Scientist: The target is a secretion system C-terminal sorting domain-containing protein from an unclassified Runella, possibly just one domain of it: MTDNGLFATVLPNPVTNMLRLKIQDSKGQVVQTVLTDASGRQVMGRKFVPETNTHQEEFGVSELPTGMYFLKVTTADQQATLKVVKVQ

The starting design is a 93-residue minibinder: SKRKVANRLLNKLGAAVNEYPTGSDEAKEKAKNETRAELRSYIDEGLLSPSEIREILESVKRKAREMLPEEYGEAAAEFLDFLLEFVEEEENQ

Backbone model:
């Protein structure tokens, strides 16, 4: 019961300008991120390979309309979907 | 399976931890009530024992404090402590 813990967090939420994603336990793995709007349309995406056990990515979201978004984070072993509320 | 149920709970708790610290008082109460009800169903149906649920909650609480800024980690810990208190009550019944 120790193989799938909390591995991804996003802040701030709600967000205005910059969304920070923190990833753990994915060193050396390809991490795919996809941000979708409420209708399911992809508005941003990024792939990266963390070089350390704790890794942070920043997403500029200033130009996105206000509303609800979903950030899907996928690694070789895990996935998470995080609700993000864009304000202002 | 037990592993599948545990993973489902972990995913739900992870999402909740990311939403709870900045939620309104109403949203926080709803999150607590809904999650407690889900834990009760797991226990009542024999899908997870109170002790298995405790281990998961403690792990998520520790990770939340490691991953989130102090203020947000403490808020997440309050949510998880509410659930831990419920599990403790179930263990004593």
């Amino acid at each position: 019961m120790t193989d799938n813990g909390l591995f991804a967090t996003v802040l701030p939420n709600p967000v205005t300008n910059m969304l920070r994603l923190k990833i753990q336990d994915s060193k050396g793995q390809v991490v795919q991120t996809v941000l979708t709007d409420a209708s399911g349309r992809q508005v941003m995406g990024r792939k990266f390979v963390p070089e350390t056990n704790t890794h942070q990515e920043e997403f500029g979201v200033s130009e996105l309309p206000t509303g609800m978004y979903f950030l899907k984070v996928t690694t070789a072993d895990q996935q998470a979907t995080l609700k993000v509320v864009k304000v202002q | 399976s037990k592993r599948k149920v545990a993973n489902r709970l972990l995913n739900k708790l992870g999402a909740a931890v990311n939403e709870y610290p900045t939620g309104s008082d109403e949203a926080k109460e709803k999150a607590k009530n809904e999650t407690r009800a889900e834990l009760r169903s797991y226990i009542d149906e024999g899908l997870l024992s109170p002790s298995e649920i405790r281990e998961i909650l403690e792990s998520v609480k520790r990770k939340a404090r490691e991953m989130l800024p102090e203020e947000y980690g403490e808020a997440a810990a309050e949510f998880l402590d509410f659930l831990l208190e419920f599990v403790e009550e179930e263990e004593n019944q």

Where do they meet?

Colleague: Along the target's stretch from Asp3 to Pro14, with nearby residues including Gln24, Asp25 and Lys83. The binder mainly presents helices 1 and 3. All structures and binding changes here are computed, not measured.

Scientist: Leu10, in the binder's helix 1, rests against the target's Asn4. Does L10Y weaken or strengthen binding?

Colleague: Neither; predicted binding is steady, so the start remains the baseline. The ring reaches the target's Gly5 and Phe7, but gains and losses elsewhere seem to cancel.

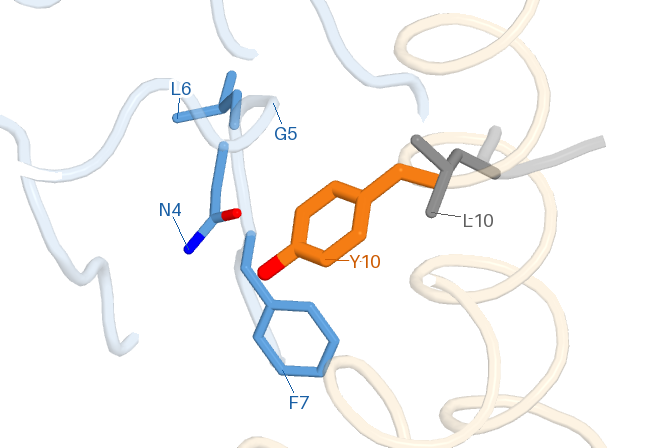
L10Y near the target's Asn4 to Phe7, with the old side chain gray, the new one orange and target residues blue. Here and below, any dashes link polar atoms that lie close in one sampled model; the text goes by what most predictions agree on, which may be fewer bonds.

Scientist: Rate L10F+N18Q+A75D: helps, hurts, or neutral? Besides Leu10, it replaces Asn18 in helix 1, which hydrogen-bonds to the target's Val10 backbone, and Ala75 in helix 4, which has no stable contact.

Colleague: It helps in the prediction and becomes the baseline. The pose shifts, and Phe10 lies against the target's Thr2 and Gly5 through Phe7. Gln18 bonds to the backbones of both Ala8 and Val10, perhaps through its longer reach. The binder's Asn11 gains hydrogen bonds to the target's Leu6 backbone and Gln78, while Asp75 stays uninvolved. No single mutation can take the credit.

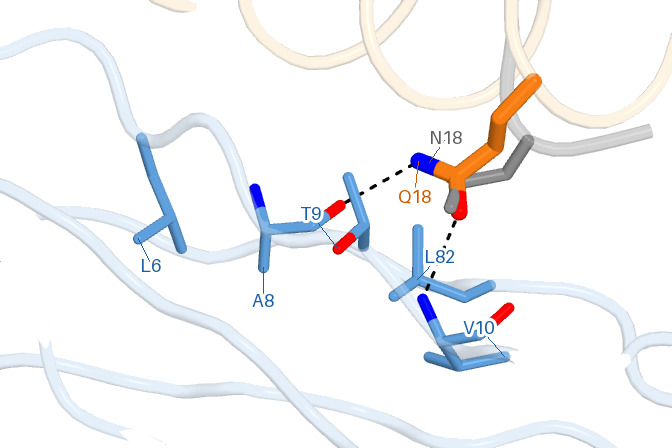
N18Q beside the target's Ala8, Thr9 and Val10.

Scientist: That Asn11 also bonds to the target's Gln79 backbone. In helix 3, Glu55 grazes the target's Met1, and Ala64 its Phe7. How does N11M+E55Q+A64P rate as a modification?

Colleague: Very harmful, most likely: no reliable complex is predicted. Methionine cannot reproduce the amide's hydrogen bonds, and proline may disrupt helix 3.

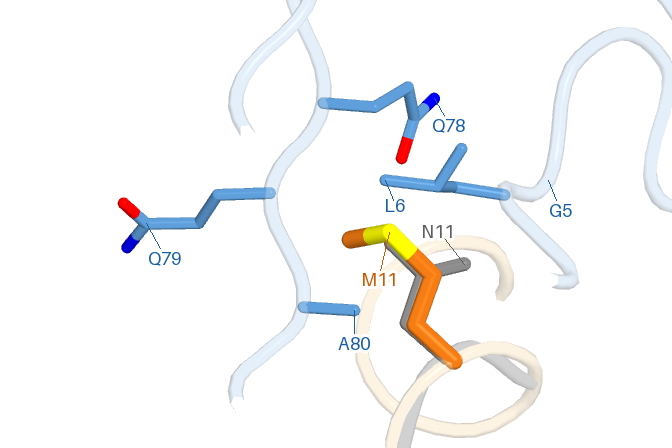
N11M overlaid on the earlier pose, near the target's Leu6, Gln78 and Gln79.

Scientist: Glu66, in helix 3, only brushes the target's Gln24. Say whether E66M raises binding.

Colleague: It doesn't; it lowers predicted binding. Methionine makes the same faint contact, while the binder's Lys63 loses its hydrogen bond to Gln24. Glutamate may have helped position that lysine.

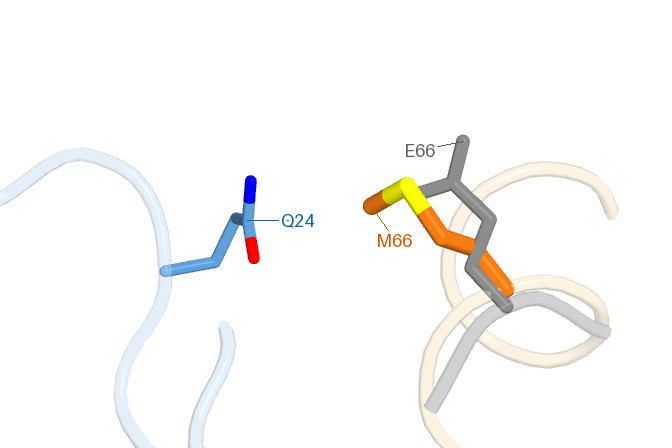
E66M beside the target's Gln24.

Scientist: Does F10I+E19W+S59N weaken or strengthen binding? Phe10 covers the target's Gly5 to Phe7, Glu19 in helix 1 forms a salt bridge with its Lys83, and Ser59 in helix 3 skims its Thr2.

Colleague: It weakens predicted binding sharply, leaving no trustworthy placement. Giving up both a broad ring and a charge pair could explain that.

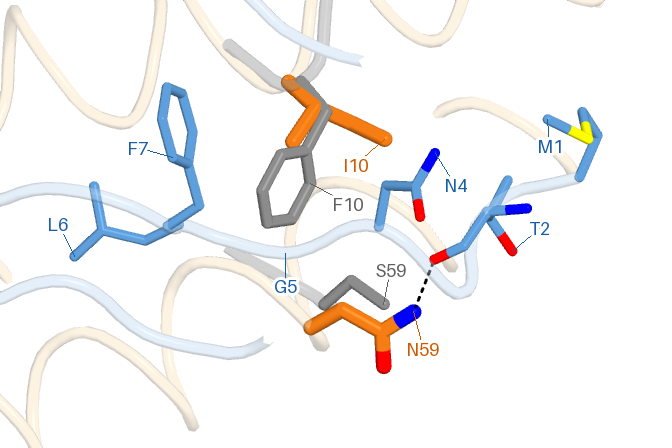
F10I+S59N near the target's Thr2 and Asn4 to Phe7.

Scientist: Would F10Y+R40K+M67H help, hurt or be neutral? Alongside Phe10, it changes Arg40 in helix 2, which has no lasting contact, and Met67 in helix 3, which touches the target's Phe7, Thr9, Lys22 and Gln24.

Colleague: It's predicted to help greatly, and this is the new baseline. Tyr10 hydrogen-bonds to the target's Gly5 backbone, His67 keeps Phe7 and Gln24, and Lys40 stays clear. The binder's Asn11 settles against the target's Gln78 to Ala80. Tyrosine's hydroxyl plausibly contributes, though the mutations arrive together.

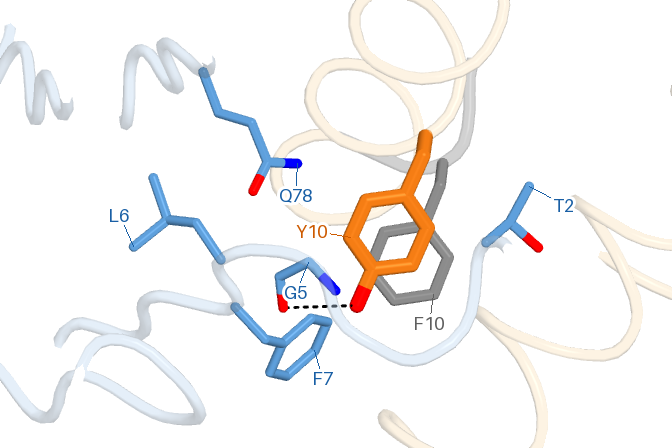
F10Y beside the target's Gly5, Leu6 and Phe7.

Scientist: Rate E55A+K63Q+H67Y, all in helix 3. Glu55 grazes the target's Thr2, Lys63 touches its Phe7 and pairs with its Asp25, and His67 meets its Phe7 and Gln24.

Colleague: Severely harmful, most likely, since the model finds no dependable pose. Glutamine cannot form the salt bridge, and the larger ring at 67 may crowd the site.

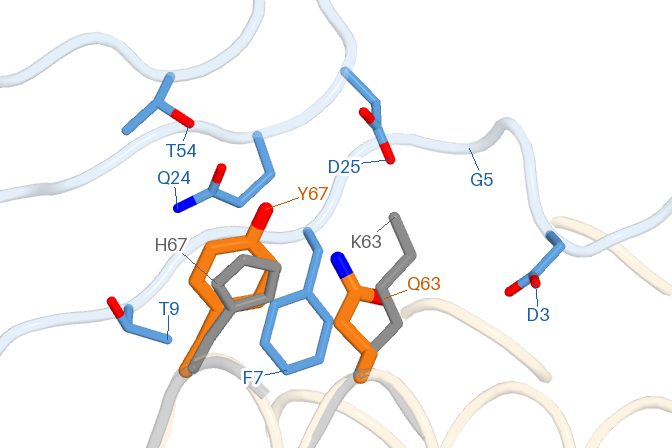
K63Q+H67Y overlaid on the earlier pose, near the target's Phe7, Gln24 and Asp25.

Scientist: Ser59 now hydrogen-bonds to the target's Asp3. Does S59T raise binding?

Colleague: It does in the model, and it joins the baseline. Threonine only brushes the target's Asp3 and Asn4, but the binder's Tyr10 gains contact with Asn4 and Leu6, including a bond to the Leu6 backbone. The extra methyl may nudge this loop into a better fit.

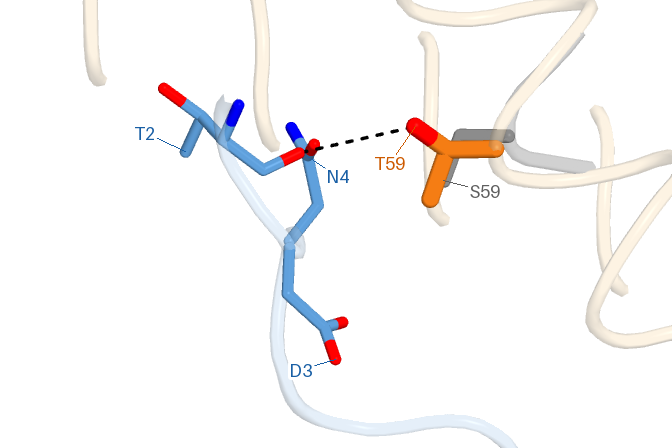
S59T beside the target's Asp3 and Asn4.

Scientist: In helix 1, Tyr10 holds that loop, Ala15 lightly touches the target's Thr81 and Leu82, and Glu19 pairs with its Lys83. Does Y10D+A15G+E19I weaken or strengthen binding?

Colleague: A large weakening is predicted, with no convincing complex. The ring and salt bridge both go, and glycine may loosen the helix.

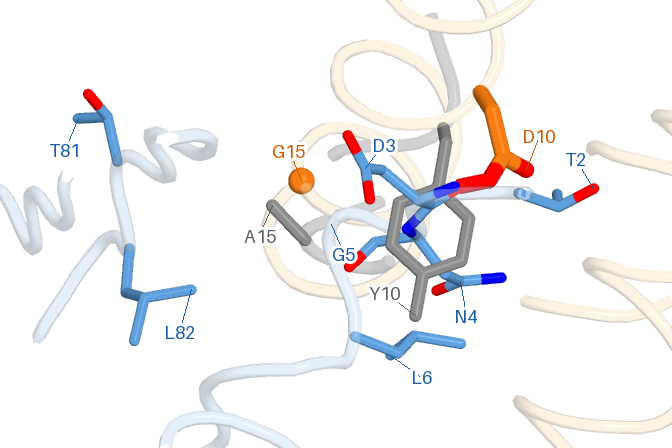
Y10D+A15G near the target's Asn4 to Leu6, Thr81 and Leu82.

Scientist: Tyr10 bonds to the backbones of the target's Gly5 and Leu6. Rate Y10F alone: helps, hurts, or neutral?

Colleague: It hurts badly in the prediction. Phenylalanine still touches the target's Thr2 and Gly5 through Phe7, but those bonds vanish. The binder's Asn11 also loses contact with Gln79 and Ala80 on the target. The hydroxyl appears to anchor this arrangement. Since L10Y was neutral at the start, tyrosine's value probably depends on the surrounding mutations.

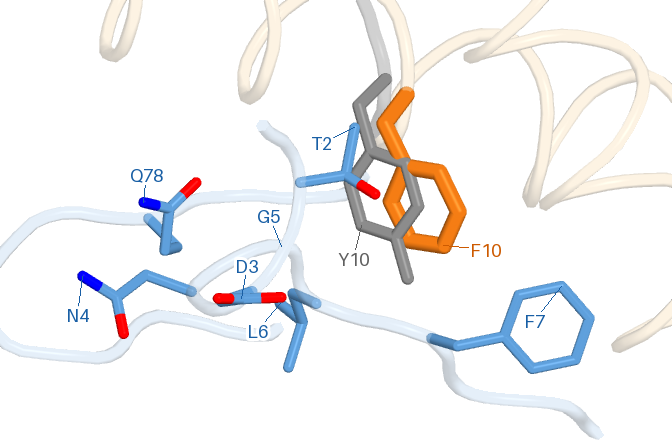
Y10F beside the target's Gly5, Leu6 and Phe7.

Scientist: How would you rate Y10I+Q18Y+K63W? Tyr10 and Gln18 bond to the target's backbone, while Lys63 now pairs with its Asp3 and Asp25 and bonds to its Gly5 backbone.

Colleague: Highly harmful, most likely; the binder can't be placed with confidence. Tryptophan offers those aspartates no charge, and the other changes probably disrupt the backbone bonds.

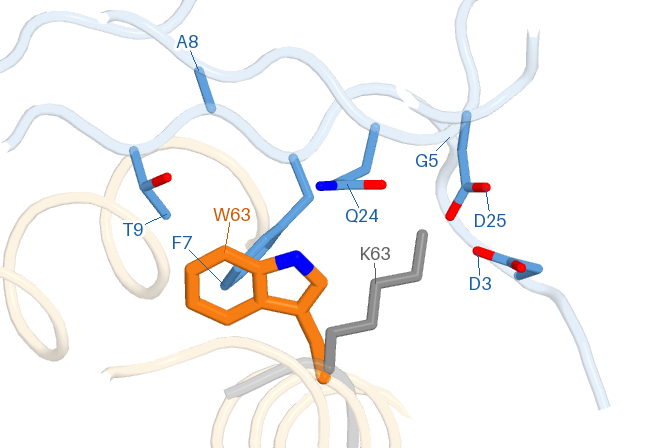
K63W overlaid on the earlier pose, near the target's Asp3, Phe7 and Asp25.

Scientist: Say whether R3K+N11R+K63F raises binding. Arg3 in helix 1 no longer has a stable contact, Asn11 bonds to the target's Leu6 and Gln78, and Lys63 bridges its aspartates.

Colleague: It doesn't; predicted binding falls steeply, and the pose is uncertain. Arginine may be too long for Asn11's niche, and phenylalanine cannot make salt bridges.

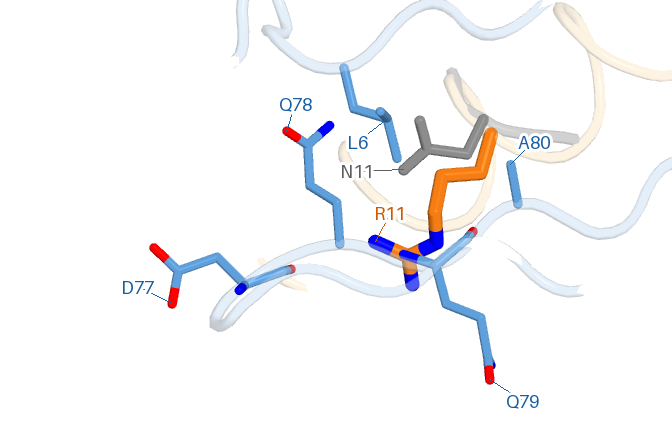
N11R overlaid on the earlier pose, near the target's Leu6 and Gln78 to Ala80.

Scientist: Ala15 just reaches the target's Thr81 and Leu82. Does A15L weaken or strengthen binding?

Colleague: It weakens it greatly in the model. Leucine presses against the target's Ala80 to Leu82, but the binder's Gln18 loses its bond to Val10, Asn11 leaves Ala80, and Glu19 sits less closely against Lys83. The bulk seems to wedge helix 1 away.

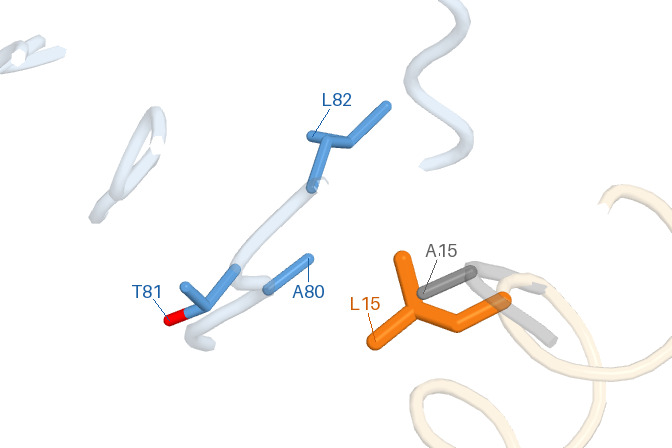
A15L against the target's Ala80, Thr81 and Leu82.

Scientist: Is Y10K+K63L+L68K a help, a harm or neutral? Tyr10 and Lys63 both bond to the target's Gly5, and Leu68, in a binder loop, skims its Thr9.

Colleague: A major harm is predicted, with no credible pose. Losing the tyrosine and Lys63's salt bridges could suffice, so Lys68's effect is unknown.

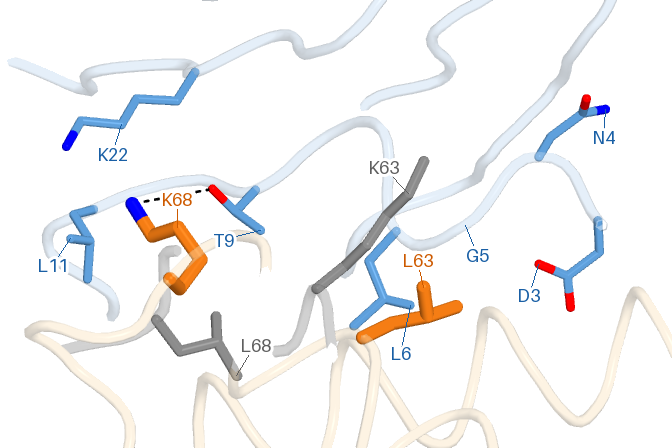
K63L+L68K near the target's Asp3, Gly5, Thr9 and Leu11.

Scientist: Rate Q18D+R62Y+K63Q. Gln18 bonds to the target's Ala8 and Val10, Arg62 in helix 3 brushes its Asp3, and Lys63 pairs with its Asp3 and Asp25.

Colleague: Strongly harmful, most likely, as no clear binding mode emerges. Aspartate is shorter than glutamine and cannot donate hydrogen bonds, and helix 3 loses positive charge facing an acidic patch.

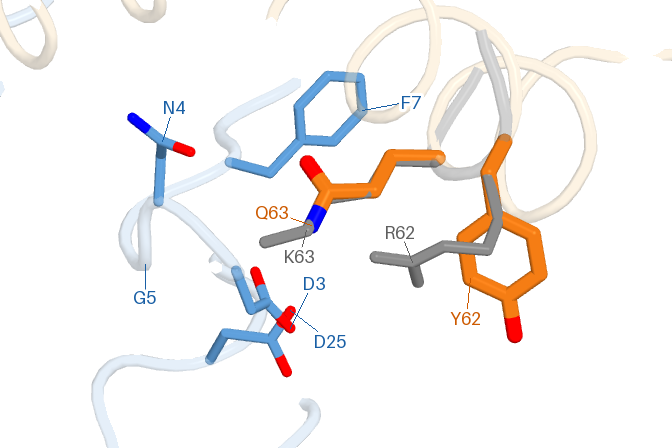
R62Y+K63Q overlaid on the earlier pose, near the target's Asp3 and Asp25.

Scientist: Does R62N alone raise binding? The arginine makes only that light contact with the target's Asp3.

Colleague: It doesn't; it lowers predicted binding drastically, leaving no reliable pose. So faint a contact doesn't explain this. Longer-range attraction or helix stability might be involved.

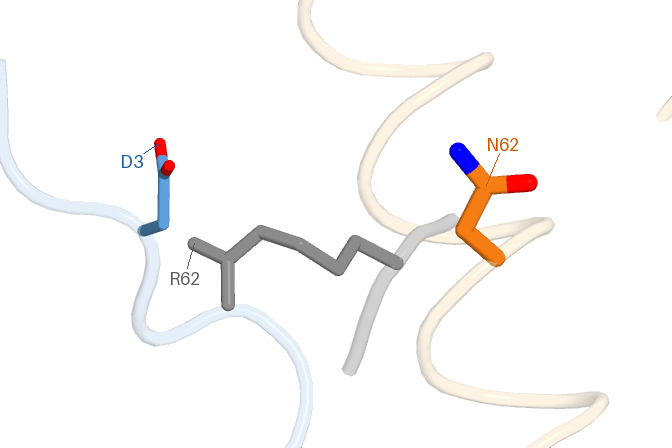
R62N near the target's Asp3.

Scientist: Does Y10T+N11I+E19Q weaken or strengthen binding? Tyr10 and Asn11 both bond to the target's Leu6 backbone, and Glu19 pairs with its Lys83.

Colleague: It's predicted to weaken it greatly, and the pose shifts. Thr10 merely grazes the target's Asp3 and Gly5, Ile11 keeps only Ala80, and Gln19 touches Lys83 without a salt bridge. Simple contact apparently cannot replace those polar interactions.

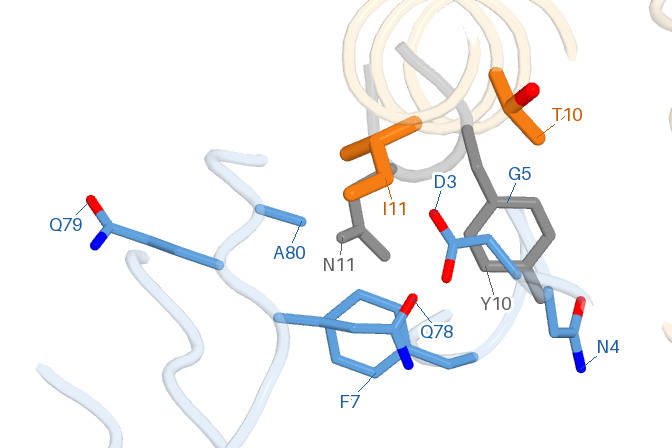
Y10T+N11I near the target's Asp3, Gly5 and Gln78 to Ala80.

Scientist: Which design is best overall?

Colleague: The baseline carrying L10Y+N18Q+R40K+S59T+M67H+A75D, with a confidently modelled interface and far better predicted binding than the start: SKRKVANRLYNKLGAAVQEYPTGSDEAKEKAKNETRAELKSYIDEGLLSPSEIREILETVKRKAREHLPEEYGEDAAEFLDFLLEFVEEEENQ

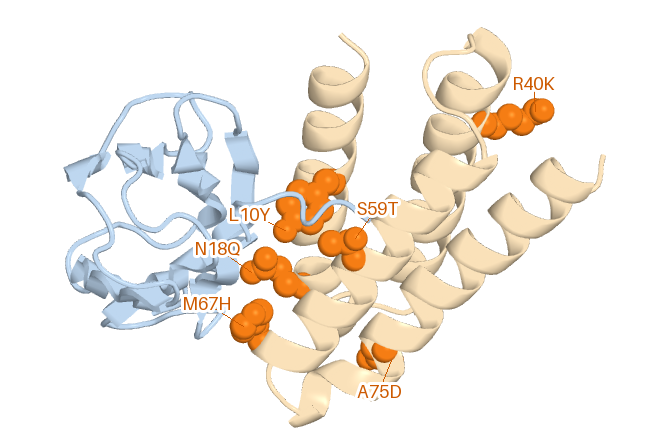
The final complex, with the target pale blue, the binder pale orange and side chains that differ from the start as orange spheres.

Scientist: What does this target want from a binder?

Colleague: The predictions favor hydrogen bonds to its exposed backbone, flanked by charge pairs. On helix 1, that means tyrosine at 10 for the target's Gly5 and Leu6, a compact amide at 11 for Leu6 and Gln78, glutamine at 18 for Ala8 and Val10, and an acid at 19 for Lys83. On helix 3, they favor lysine at 63 between the target's Asp3 and Asp25, histidine at 67 against Phe7 and Gln24, and threonine at 59. The binder's Pro69 and Tyr72 add nonpolar cover for the target's Leu11.

Support for positions 11, 18, 19, 63 and 67 comes only from contacts and combined mutations. Single mutations argue against removing Tyr10's hydroxyl, adding bulk at 15, or casually replacing Arg62 and Glu66, whose light contacts understate their predicted importance.